Researcher: The target is the molybdopterin synthase catalytic subunit from Actinomycetota: MTEVLRATVSDQPLSVEEHAKLVENAAAGAVVTFSGVVRDHDHGRSVRELEYVGHPSAGDVVAEVVSDVLAKFTGVRAVAVSHRVGELAIGDVALAVAVSAEHRAEAFAMCSELVDEVKRRLPVWKRQVFADGTDEWVNCP

The starting nanobody, numbered sequentially along its chain, is: QVQLVESGGGLVQAGGSLRLSCAASGSDISDVKVGWYRQAPGKQRELVAAITYKDLLFYADSVKGRFTLSRDNAKNTVYLQMNSLKPEDTAVYYCNVDDGDDYWGQGTQVTVSS

Predicted structure:
Amino acid sequence: MTEVLRATVSDQPLSVEEHAKLVENAAAGAVVTFSGVVRDHDHGRSVRELEYVGHPSAGDVVAEVVSDVLAKFTGVRAVAVSHRVGELAIGDVALAVAVSAEHRAEAFAMCSELVDEVKRRLPVWKRQVFADGTDEWVNCP
Amino acid sequence: QVQLVESGGGLVQAGGSLRLSCAASGSDISDVKVGWYRQAPGKQRELVAAITYKDLLFYADSVKGRFTLSRDNAKNTVYLQMNSLKPEDTAVYYCNVDDGDDYWGQGTQVTVSS
């Protein structure tokens, strides 16, 4: 029996450690986590800050993605998924995933597919927001 | 590898129209999020319009009613129809594909003269 402890879109800071604690389960021998973190560059261009904008249905879509992926796996005990929206700085967590399972193979496979499907299906987009408006576009390739 | 080639930019008078194209290879645009961003000199890059694989659309308030994003899955190409152009629409326009990693095209210059 698999527990979904969290499947949300949030405008509050995310903690991967919190998600790992949420999925603690006496029957689980493995916990796998994923942290999608804001990078300081994107293909040779500097990123200062960015904003994630979500369609109003984003929370419902996260729940659907989790349900669909869970149907493909057995031995998964607990799952927690959150995607952040709003303004993020370099190093902030944009996507937090935790999966606990009886064995490590299921935990890794489930986590990998969840991350892929969330990124593919979630109606959330990046909007570039520079913090002070003084950032200068120095070059385009 | 994912490659994006933008085209269709140019010089146009205010009130005019342009249609931008983004031809993608190495990624099936029907399976990913695709968007158009723009950056004016000295300004922040901003999201202009975006579409998901389920055809959920997003438009920035500044372009609603004037710009239309469309997708041709058979040609693996995304379009941005820009009507009623204003000088403040002047920018380099970038196509973006997000499949878990971000991919950007080189950009195409749009210049709207008064």
């Amino acid at each position: 029996m698999t527990e979904v402890l969290r499947a949300t879109v949030s405008d509050q800071p995310l903690s991967v450690e919190e998600h790992a604690k949420l999925v603690e389960n006496a029957a689980a021998g493995a916990v796998v986590t994923f942290s999608g973190v804001v990078r300081d560059h994107d293909h040779g261009r500097s990123v200062r800050e960015l904003e994630y904008v979500g369609h109003p249905s984003a929370g419902d879509v996260v729940a659907e993605v989790v349900s669909d992926v869970l149907a493909k796996f057995t031995g998964v005990r607990a799952v927690a998924v959150s995607h952040r929206v709003g303004e993020l700085a370099i190093g902030d967590v944009a996507l937090a995933v935790a999966v606990s399972a009886e064995h490590r193979a299921e935990a890794f496979a489930m986590c990998s597919e969840l991350v892929d499907e969330v990124k593919r299906r979630l109606p959330v987009w990046k909007r570039q927001v520079f913090a002070d408006g003084t950032d200068e576009w120095v070059n385009c390739p | 590898q994912v490659q994006l080639v933008e085209s269709g930019g140019g010089l146009v008078q205010a009130g005019g129209s342009l249609r931008l194209s983004c031809a993608a290879s190495g990624s099936d645009i029907s399976d990913v999020k695709v968007g158009w961003y723009r950056q004016a000199p000295g300004k922040q890059r901003e999201l202009v319009a975006a579409i998901t694989y389920k055809d959920l659309l997003f438009y920035a308030d500044s372009v609603k009613g004037r710009f239309t994003l469309s997708r041709d899955n058979a040609k693996n190409t995304v379009y941005l129809q820009m009507n009623s152009l204003k000088p403040e629409d002047t920018a380099v326009y970038y196509c973006n594909v997000d499949d878990g990693d971000d991919y950007w095209g080189q950009g195409t210059q749009v210049t709207v003269s008064s």

Modeller: All structures and shifts in binding described here are computed predictions, with no measurement to confirm them.

Researcher: What does p.Lys33Val, in the binder's CDR1, do?

Modeller: The variant is predicted to bind much more weakly. Lys33 hydrogen bonds to the backbone of target Leu122 and Val124, and with valine the binder cannot be placed reliably. A short hydrocarbon side chain probably cannot replace an amino group reaching backbone carbonyls. The starting design remains the template, the best design so far, on which each round builds.

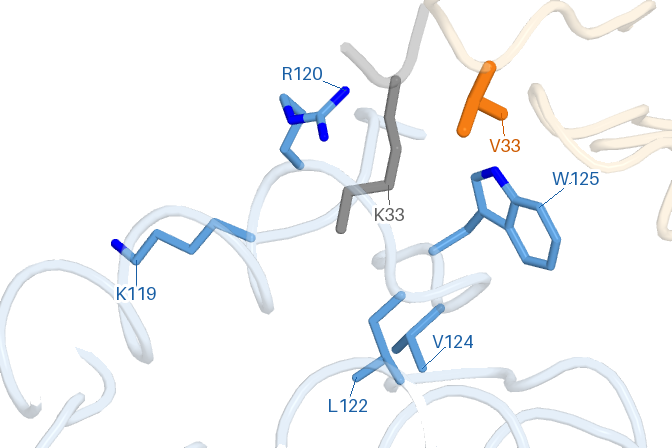
Position 33 in p.Lys33Val, with the old side chain gray, the new one orange and target residues, including Leu122 and Val124, blue. Each close-up shows one of several predicted models, with close polar atoms joined by dashes; the description keeps to bonds found in a majority of the models.

Researcher: What about p.Asp31Trp + p.Ile51Trp, in CDR1 and CDR2?

Modeller: Together they are expected to reduce affinity, and neither is kept. Binder Asp31 only grazes target Arg120, as binder Ile51 does target Trp125. No dependable arrangement emerges for the variant, so the contacts cannot say whether one bulky ring is responsible or both.

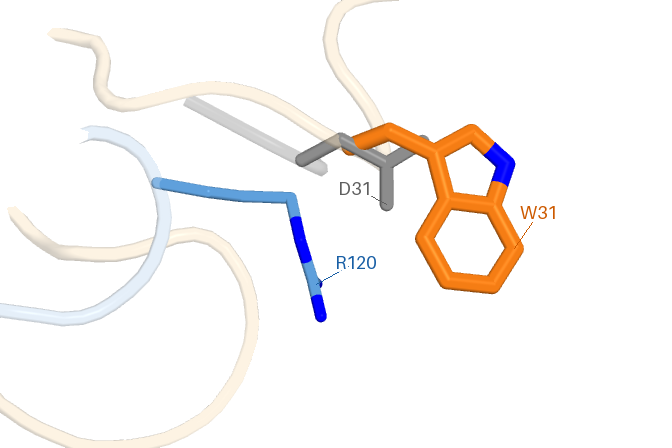
The p.Asp31Trp change beside target Arg120.

Researcher: And reversing a CDR3 charge with p.Asp102Lys?

Modeller: That is predicted to impair binding, so Asp102 stays. It has no consistent target contact, and the variant's placement is uncertain, leaving the result unexplained. Extra positive charge might be unwelcome near target Lys126, but that is conjecture.

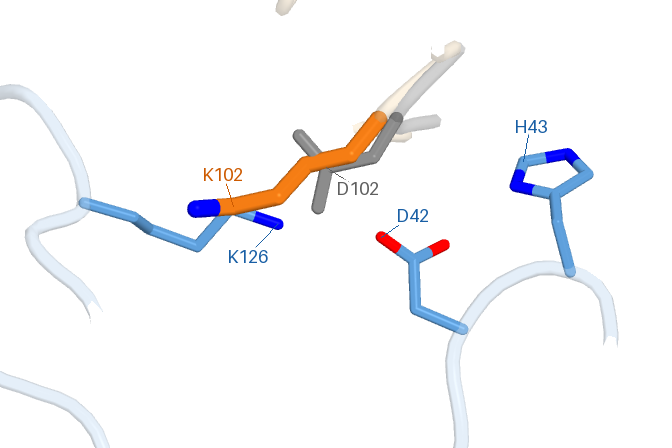
The p.Asp102Lys variant laid onto the template's pose, with target Asp42, His43 and Lys126.

Researcher: How does a polar residue at 33, p.Lys33Ser, fare?

Modeller: The modelled interface deteriorates sharply, and the template keeps lysine. The variant has no trustworthy binding geometry. Serine can donate a hydrogen bond, but is probably too short to reach the backbone of target Leu122 and Val124, suggesting that polarity alone is insufficient.

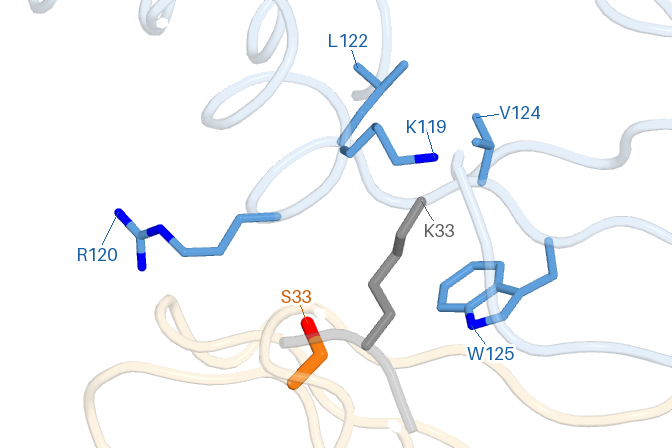
The p.Lys33Ser change with target Lys119, Leu122 and Val124.

Researcher: In CDR2, what follows from p.Leu56Trp?

Modeller: Weaker binding is predicted, so the change is dropped. Binder Leu56 rests against target His55 and Pro123, whereas the tryptophan variant finds no clear position on the target. The large, rigid indole may fit that surface less well.

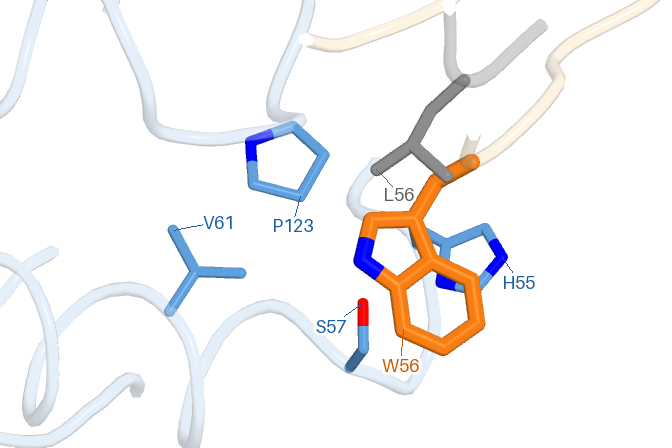
The p.Leu56Trp change near target His55 and Pro123.

Researcher: What happens with p.Thr52Arg in the same loop?

Modeller: It is expected to reduce affinity, and the template stands. Binder Thr52 lies against target Pro123 and Trp125. The arginine complex is too uncertain to read, but a long cation could be awkward against those rings, in a target stretch already rich in positive charge.

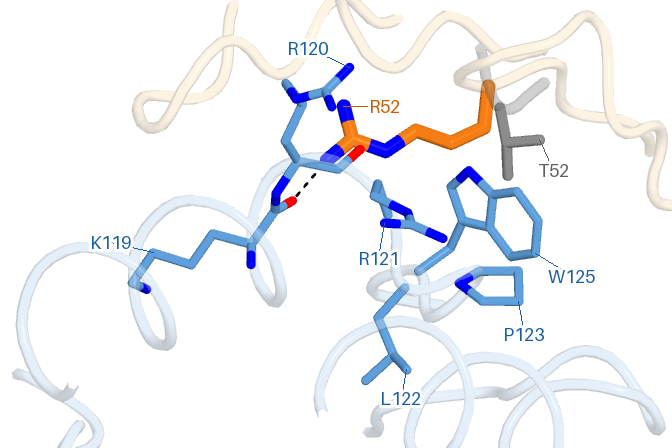
The p.Thr52Arg change with target Arg121, Pro123 and Trp125.

Researcher: And p.Thr52Ala?

Modeller: This variant is predicted to bind more tightly and becomes the template. Where threonine packs against target Pro123 and Trp125, alanine only brushes Pro123, and binder Tyr53 loses its hydrogen bond to target Arg121. Those losses do not explain a gain, though a smaller side chain may let the loop settle more comfortably.

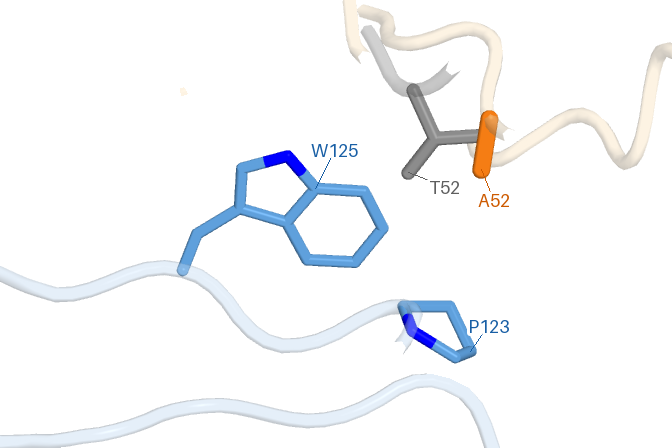
The p.Thr52Ala change beside target Pro123 and Trp125.

Researcher: What does p.Asp98Gly do in CDR3?

Modeller: The modelled interface improves, and Gly98 is carried forward. Asp98 makes only glancing contact with target Lys119, as glycine does with target Trp125. However, the binder shifts: its framework residues Tyr37 and Arg45 now pack against target Val129, and its Leu47 forms a backbone-to-backbone hydrogen bond with target Arg127. Removing the side chain or freeing the backbone may allow this fit along the target's strand.

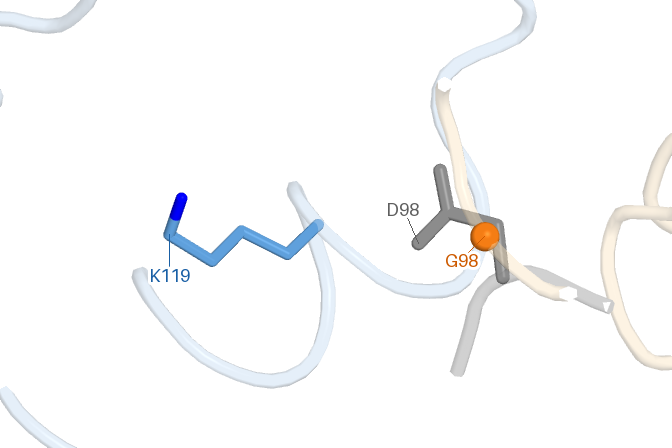
The p.Asp98Gly change near target Lys119.

Researcher: On that template, what about p.Ala52Leu?

Modeller: It is predicted to impair binding severely, so alanine stays. In the current pose Ala52 sits against target Pro123 and Trp125. Leucine does too, but the binder moves. Its Tyr37 loses a hydrogen bond to the backbone of target Lys126 and its packing with target Val129, while its Arg45 loses a backbone hydrogen bond with Val129. Bulk at 52 seems to pry the framework away.

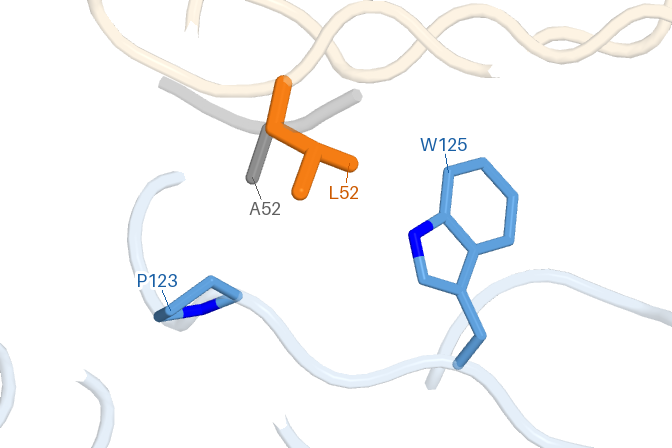
The p.Ala52Leu change against target Pro123 and Trp125.

Researcher: How does p.Ala52Ser + p.Tyr53Glu come out?

Modeller: The pair is expected to enhance affinity, and both enter the template. Ser52 stays small and packs against target Trp125, though no longer Pro123. Glu53 keeps tyrosine's packing against target Arg121 and adds a salt bridge to it, while binder Asp31 gains a backbone hydrogen bond to target Arg120. Charge pairing is a plausible contributor, but this round cannot separate the two changes.

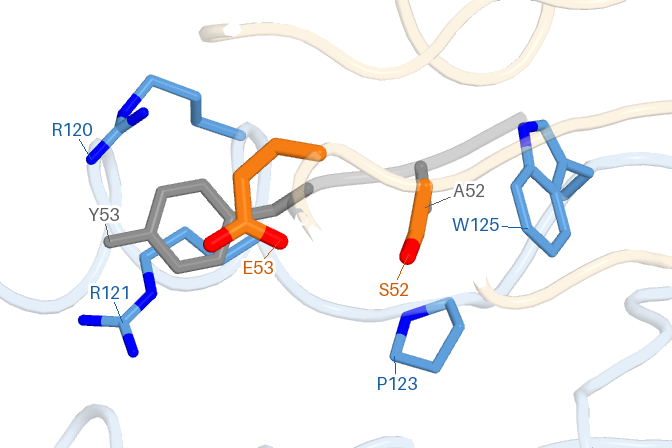
The p.Ala52Ser + p.Tyr53Glu changes with target Arg120, Arg121, Pro123 and Trp125.

Researcher: What comes of lengthening a CDR3 acid with p.Asp99Glu?

Modeller: Predicted binding is about the same, and Asp99 is retained. Both residues form a backbone-to-backbone hydrogen bond with target Lys126. Glutamate gives up packing against target Trp125 for a salt bridge with target Lys119, and the two effects may cancel.

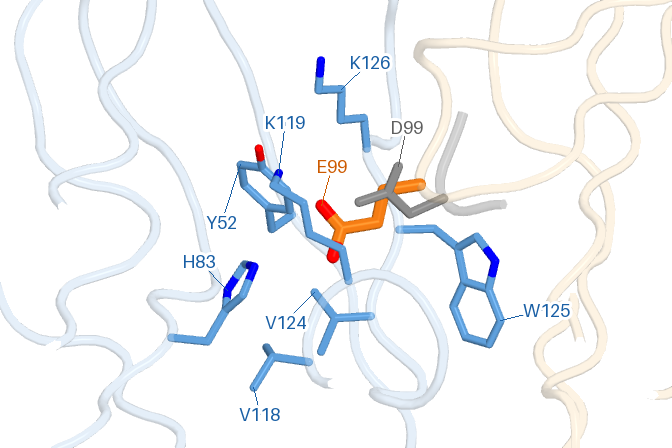
The p.Asp99Glu change among target Lys119, Trp125 and Lys126.

Researcher: And p.Phe58Ala + p.Gly98Arg, across CDR2 and CDR3?

Modeller: The modelled interface deteriorates, so neither is adopted. Phe58 contacts target Val53 and Trp125, while alanine reaches only Trp125. Arg98 forms a salt bridge with target Asp135, and binder Arg45 and Trp104 gain contacts with target Ala131 and Gly133, respectively. Yet binder Tyr37 and Asp99 lose their hydrogen bonds to the backbone of target Lys126, and Asp99 leaves Trp125. The losses apparently outweigh the gains, though neither change can be blamed alone.

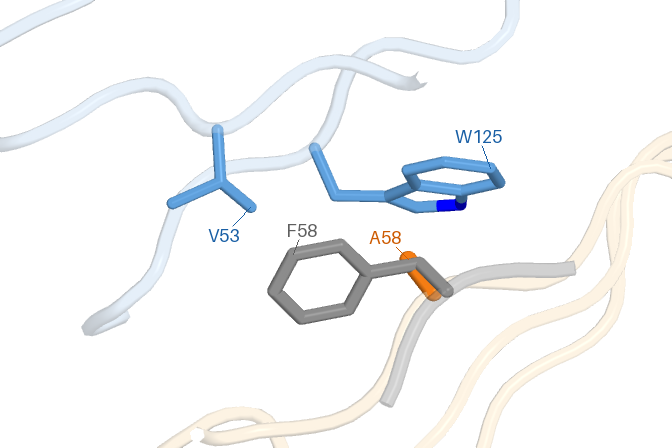
The p.Phe58Ala change beside target Val53 and Trp125.

Researcher: What about p.Val34Ala + p.Leu57Thr, in CDR1 and CDR2?

Modeller: Expected affinity is essentially unchanged, and the template stays as it is. Before and after, binder residue 34 only skims target Trp125 and residue 57 only skims target His55, so neither side chain seems to contribute much.

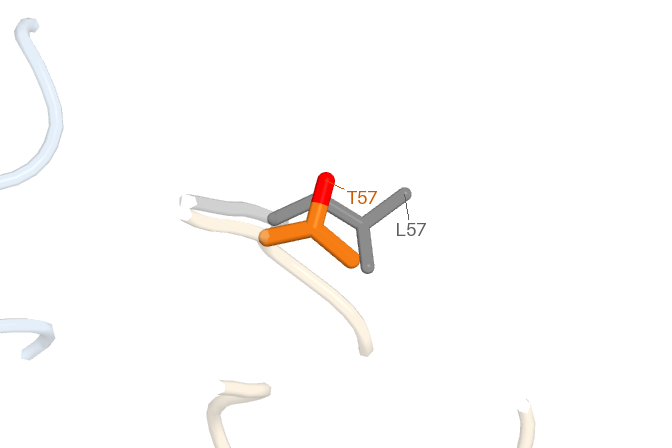
The p.Leu57Thr change, with no target residue close enough to draw.

Researcher: What does p.Glu53Tyr + p.Leu56Ile do to CDR2?

Modeller: This variant is predicted to bind more weakly and is set aside. Tyr53 still lies against target Arg121 but cannot form the salt bridge. Ile56 keeps leucine's contacts with target His55 and Pro123, and binder Ser52 gains packing against Pro123. The lost charge pair is the likeliest cause, although isoleucine's different branching could also matter.

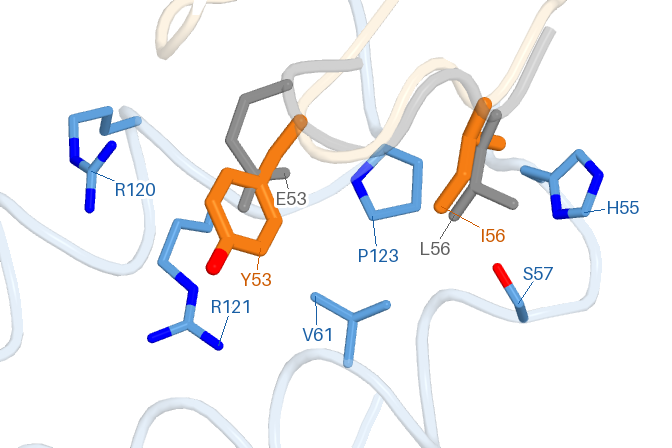
The p.Glu53Tyr + p.Leu56Ile changes with target His55, Arg121 and Pro123.

Researcher: And p.Leu57Thr by itself?

Modeller: The modelled interface holds steady, and Leu57 stays. Either residue has only marginal contact with target His55. This also suggests that p.Val34Ala has little effect in the earlier pair, since there is no evident effect at 57 for it to cancel.

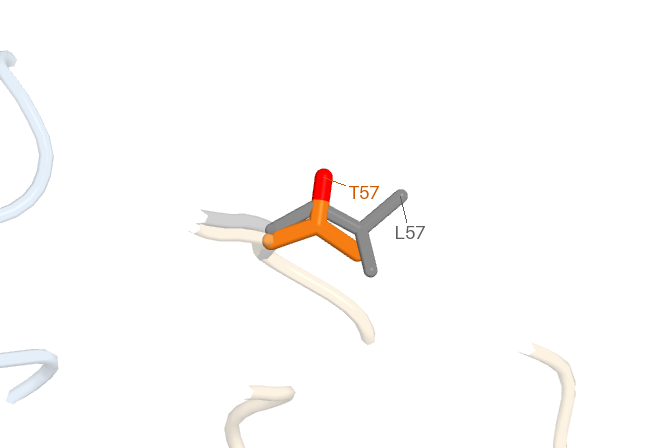
The lone p.Leu57Thr change, with no target residue near enough to show.

Researcher: How does p.Lys54Arg, also in CDR2, compare?

Modeller: It makes no appreciable difference to predicted binding and is not kept. Lys54 has no persistent target contact in this template. Arginine forms a salt bridge with target Glu64 but also approaches target Arg121, so repulsion may offset the attraction.

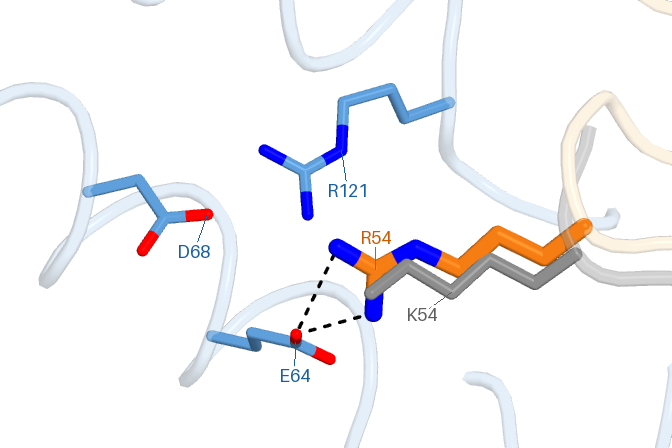
The p.Lys54Arg change with target Glu64, Asp68 and Arg121.

Researcher: What does p.Lys33Val do on the present template?

Modeller: It is expected to reduce affinity greatly, so lysine remains. Here Lys33 hydrogen bonds to the backbone of target Lys119, Leu122 and Val124 and packs against Arg120 and Trp125. Val33 instead makes a backbone hydrogen bond with target Arg120 and touches Arg121, Pro123 and Trp125 in a shifted pose. Binder Val32 and Trp104 gain contacts, but binder Arg45 and Leu47 lose their backbone bonds to target Val129 and Arg127. Lysine thus appears to hold the wider interface in register.

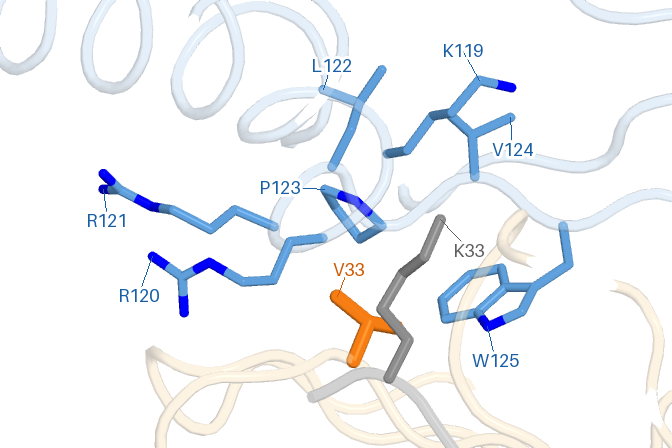
The p.Lys33Val change along target residues Lys119 to Trp125.

Researcher: And p.Lys33Ser + p.Leu56Tyr?

Modeller: Far weaker binding is predicted, and both are discarded. No reliable complex shows what replaces Lys33's bonds to the target backbone or Leu56's packing against target His55 and Pro123. The earlier serine round suggests that losing lysine could suffice, while tyrosine's own effect is unknown.

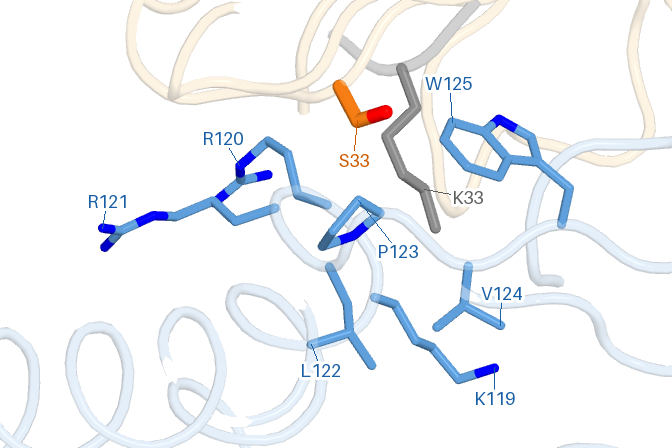
The p.Lys33Ser change along target residues Lys119 to Trp125.

Researcher: Which design is best overall?

Modeller: The template carrying p.Thr52Ser + p.Tyr53Glu + p.Asp98Gly, which has a confidently modelled interface and is predicted to bind much more tightly than the start. Its sequence is: QVQLVESGGGLVQAGGSLRLSCAASGSDISDVKVGWYRQAPGKQRELVAAISEKDLLFYADSVKGRFTLSRDNAKNTVYLQMNSLKPEDTAVYYCNVGDGDDYWGQGTQVTVSS

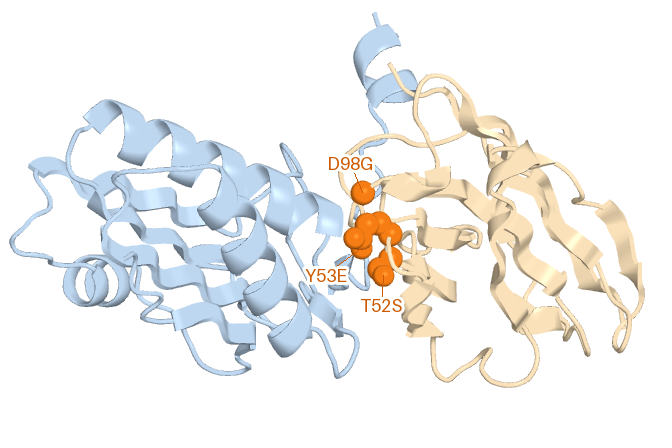
The whole final complex, with the target pale blue, the binder pale orange and the side chains that differ from the start as orange spheres.

Researcher: What does this target want from a binder?

Modeller: The predictions favor a binder that follows the target from Lys119 to Val129, hydrogen bonding to its backbone and surrounding Trp125. The clearest preference is lysine at binder position 33, with the reach to bond to several backbone carbonyls. Binder Tyr37, Arg45, Leu47 and Asp99 secure the backbone at target Lys126, Arg127 and Val129, while binder Asp101 pairs with the charge of Lys126.

They also favor a small residue at 52, alanine or serine, and glycine at 98. Glutamate at 53 facing target Arg121 and phenylalanine at 58 against target Val53 and Trp125 look useful, though that evidence comes from paired changes. Leucine at 56 suits target His55 and Pro123, and positions 34, 54, 57 and 99 tolerate the substitutions tried without a predicted gain.

The models argue against shortening Lys33, putting bulk at 52 or tryptophan at 56, and reversing the charge at 102. A new salt bridge is not in itself a predicted improvement, particularly when it brings like charges together or comes with the loss of hydrogen bonds to the target's backbone.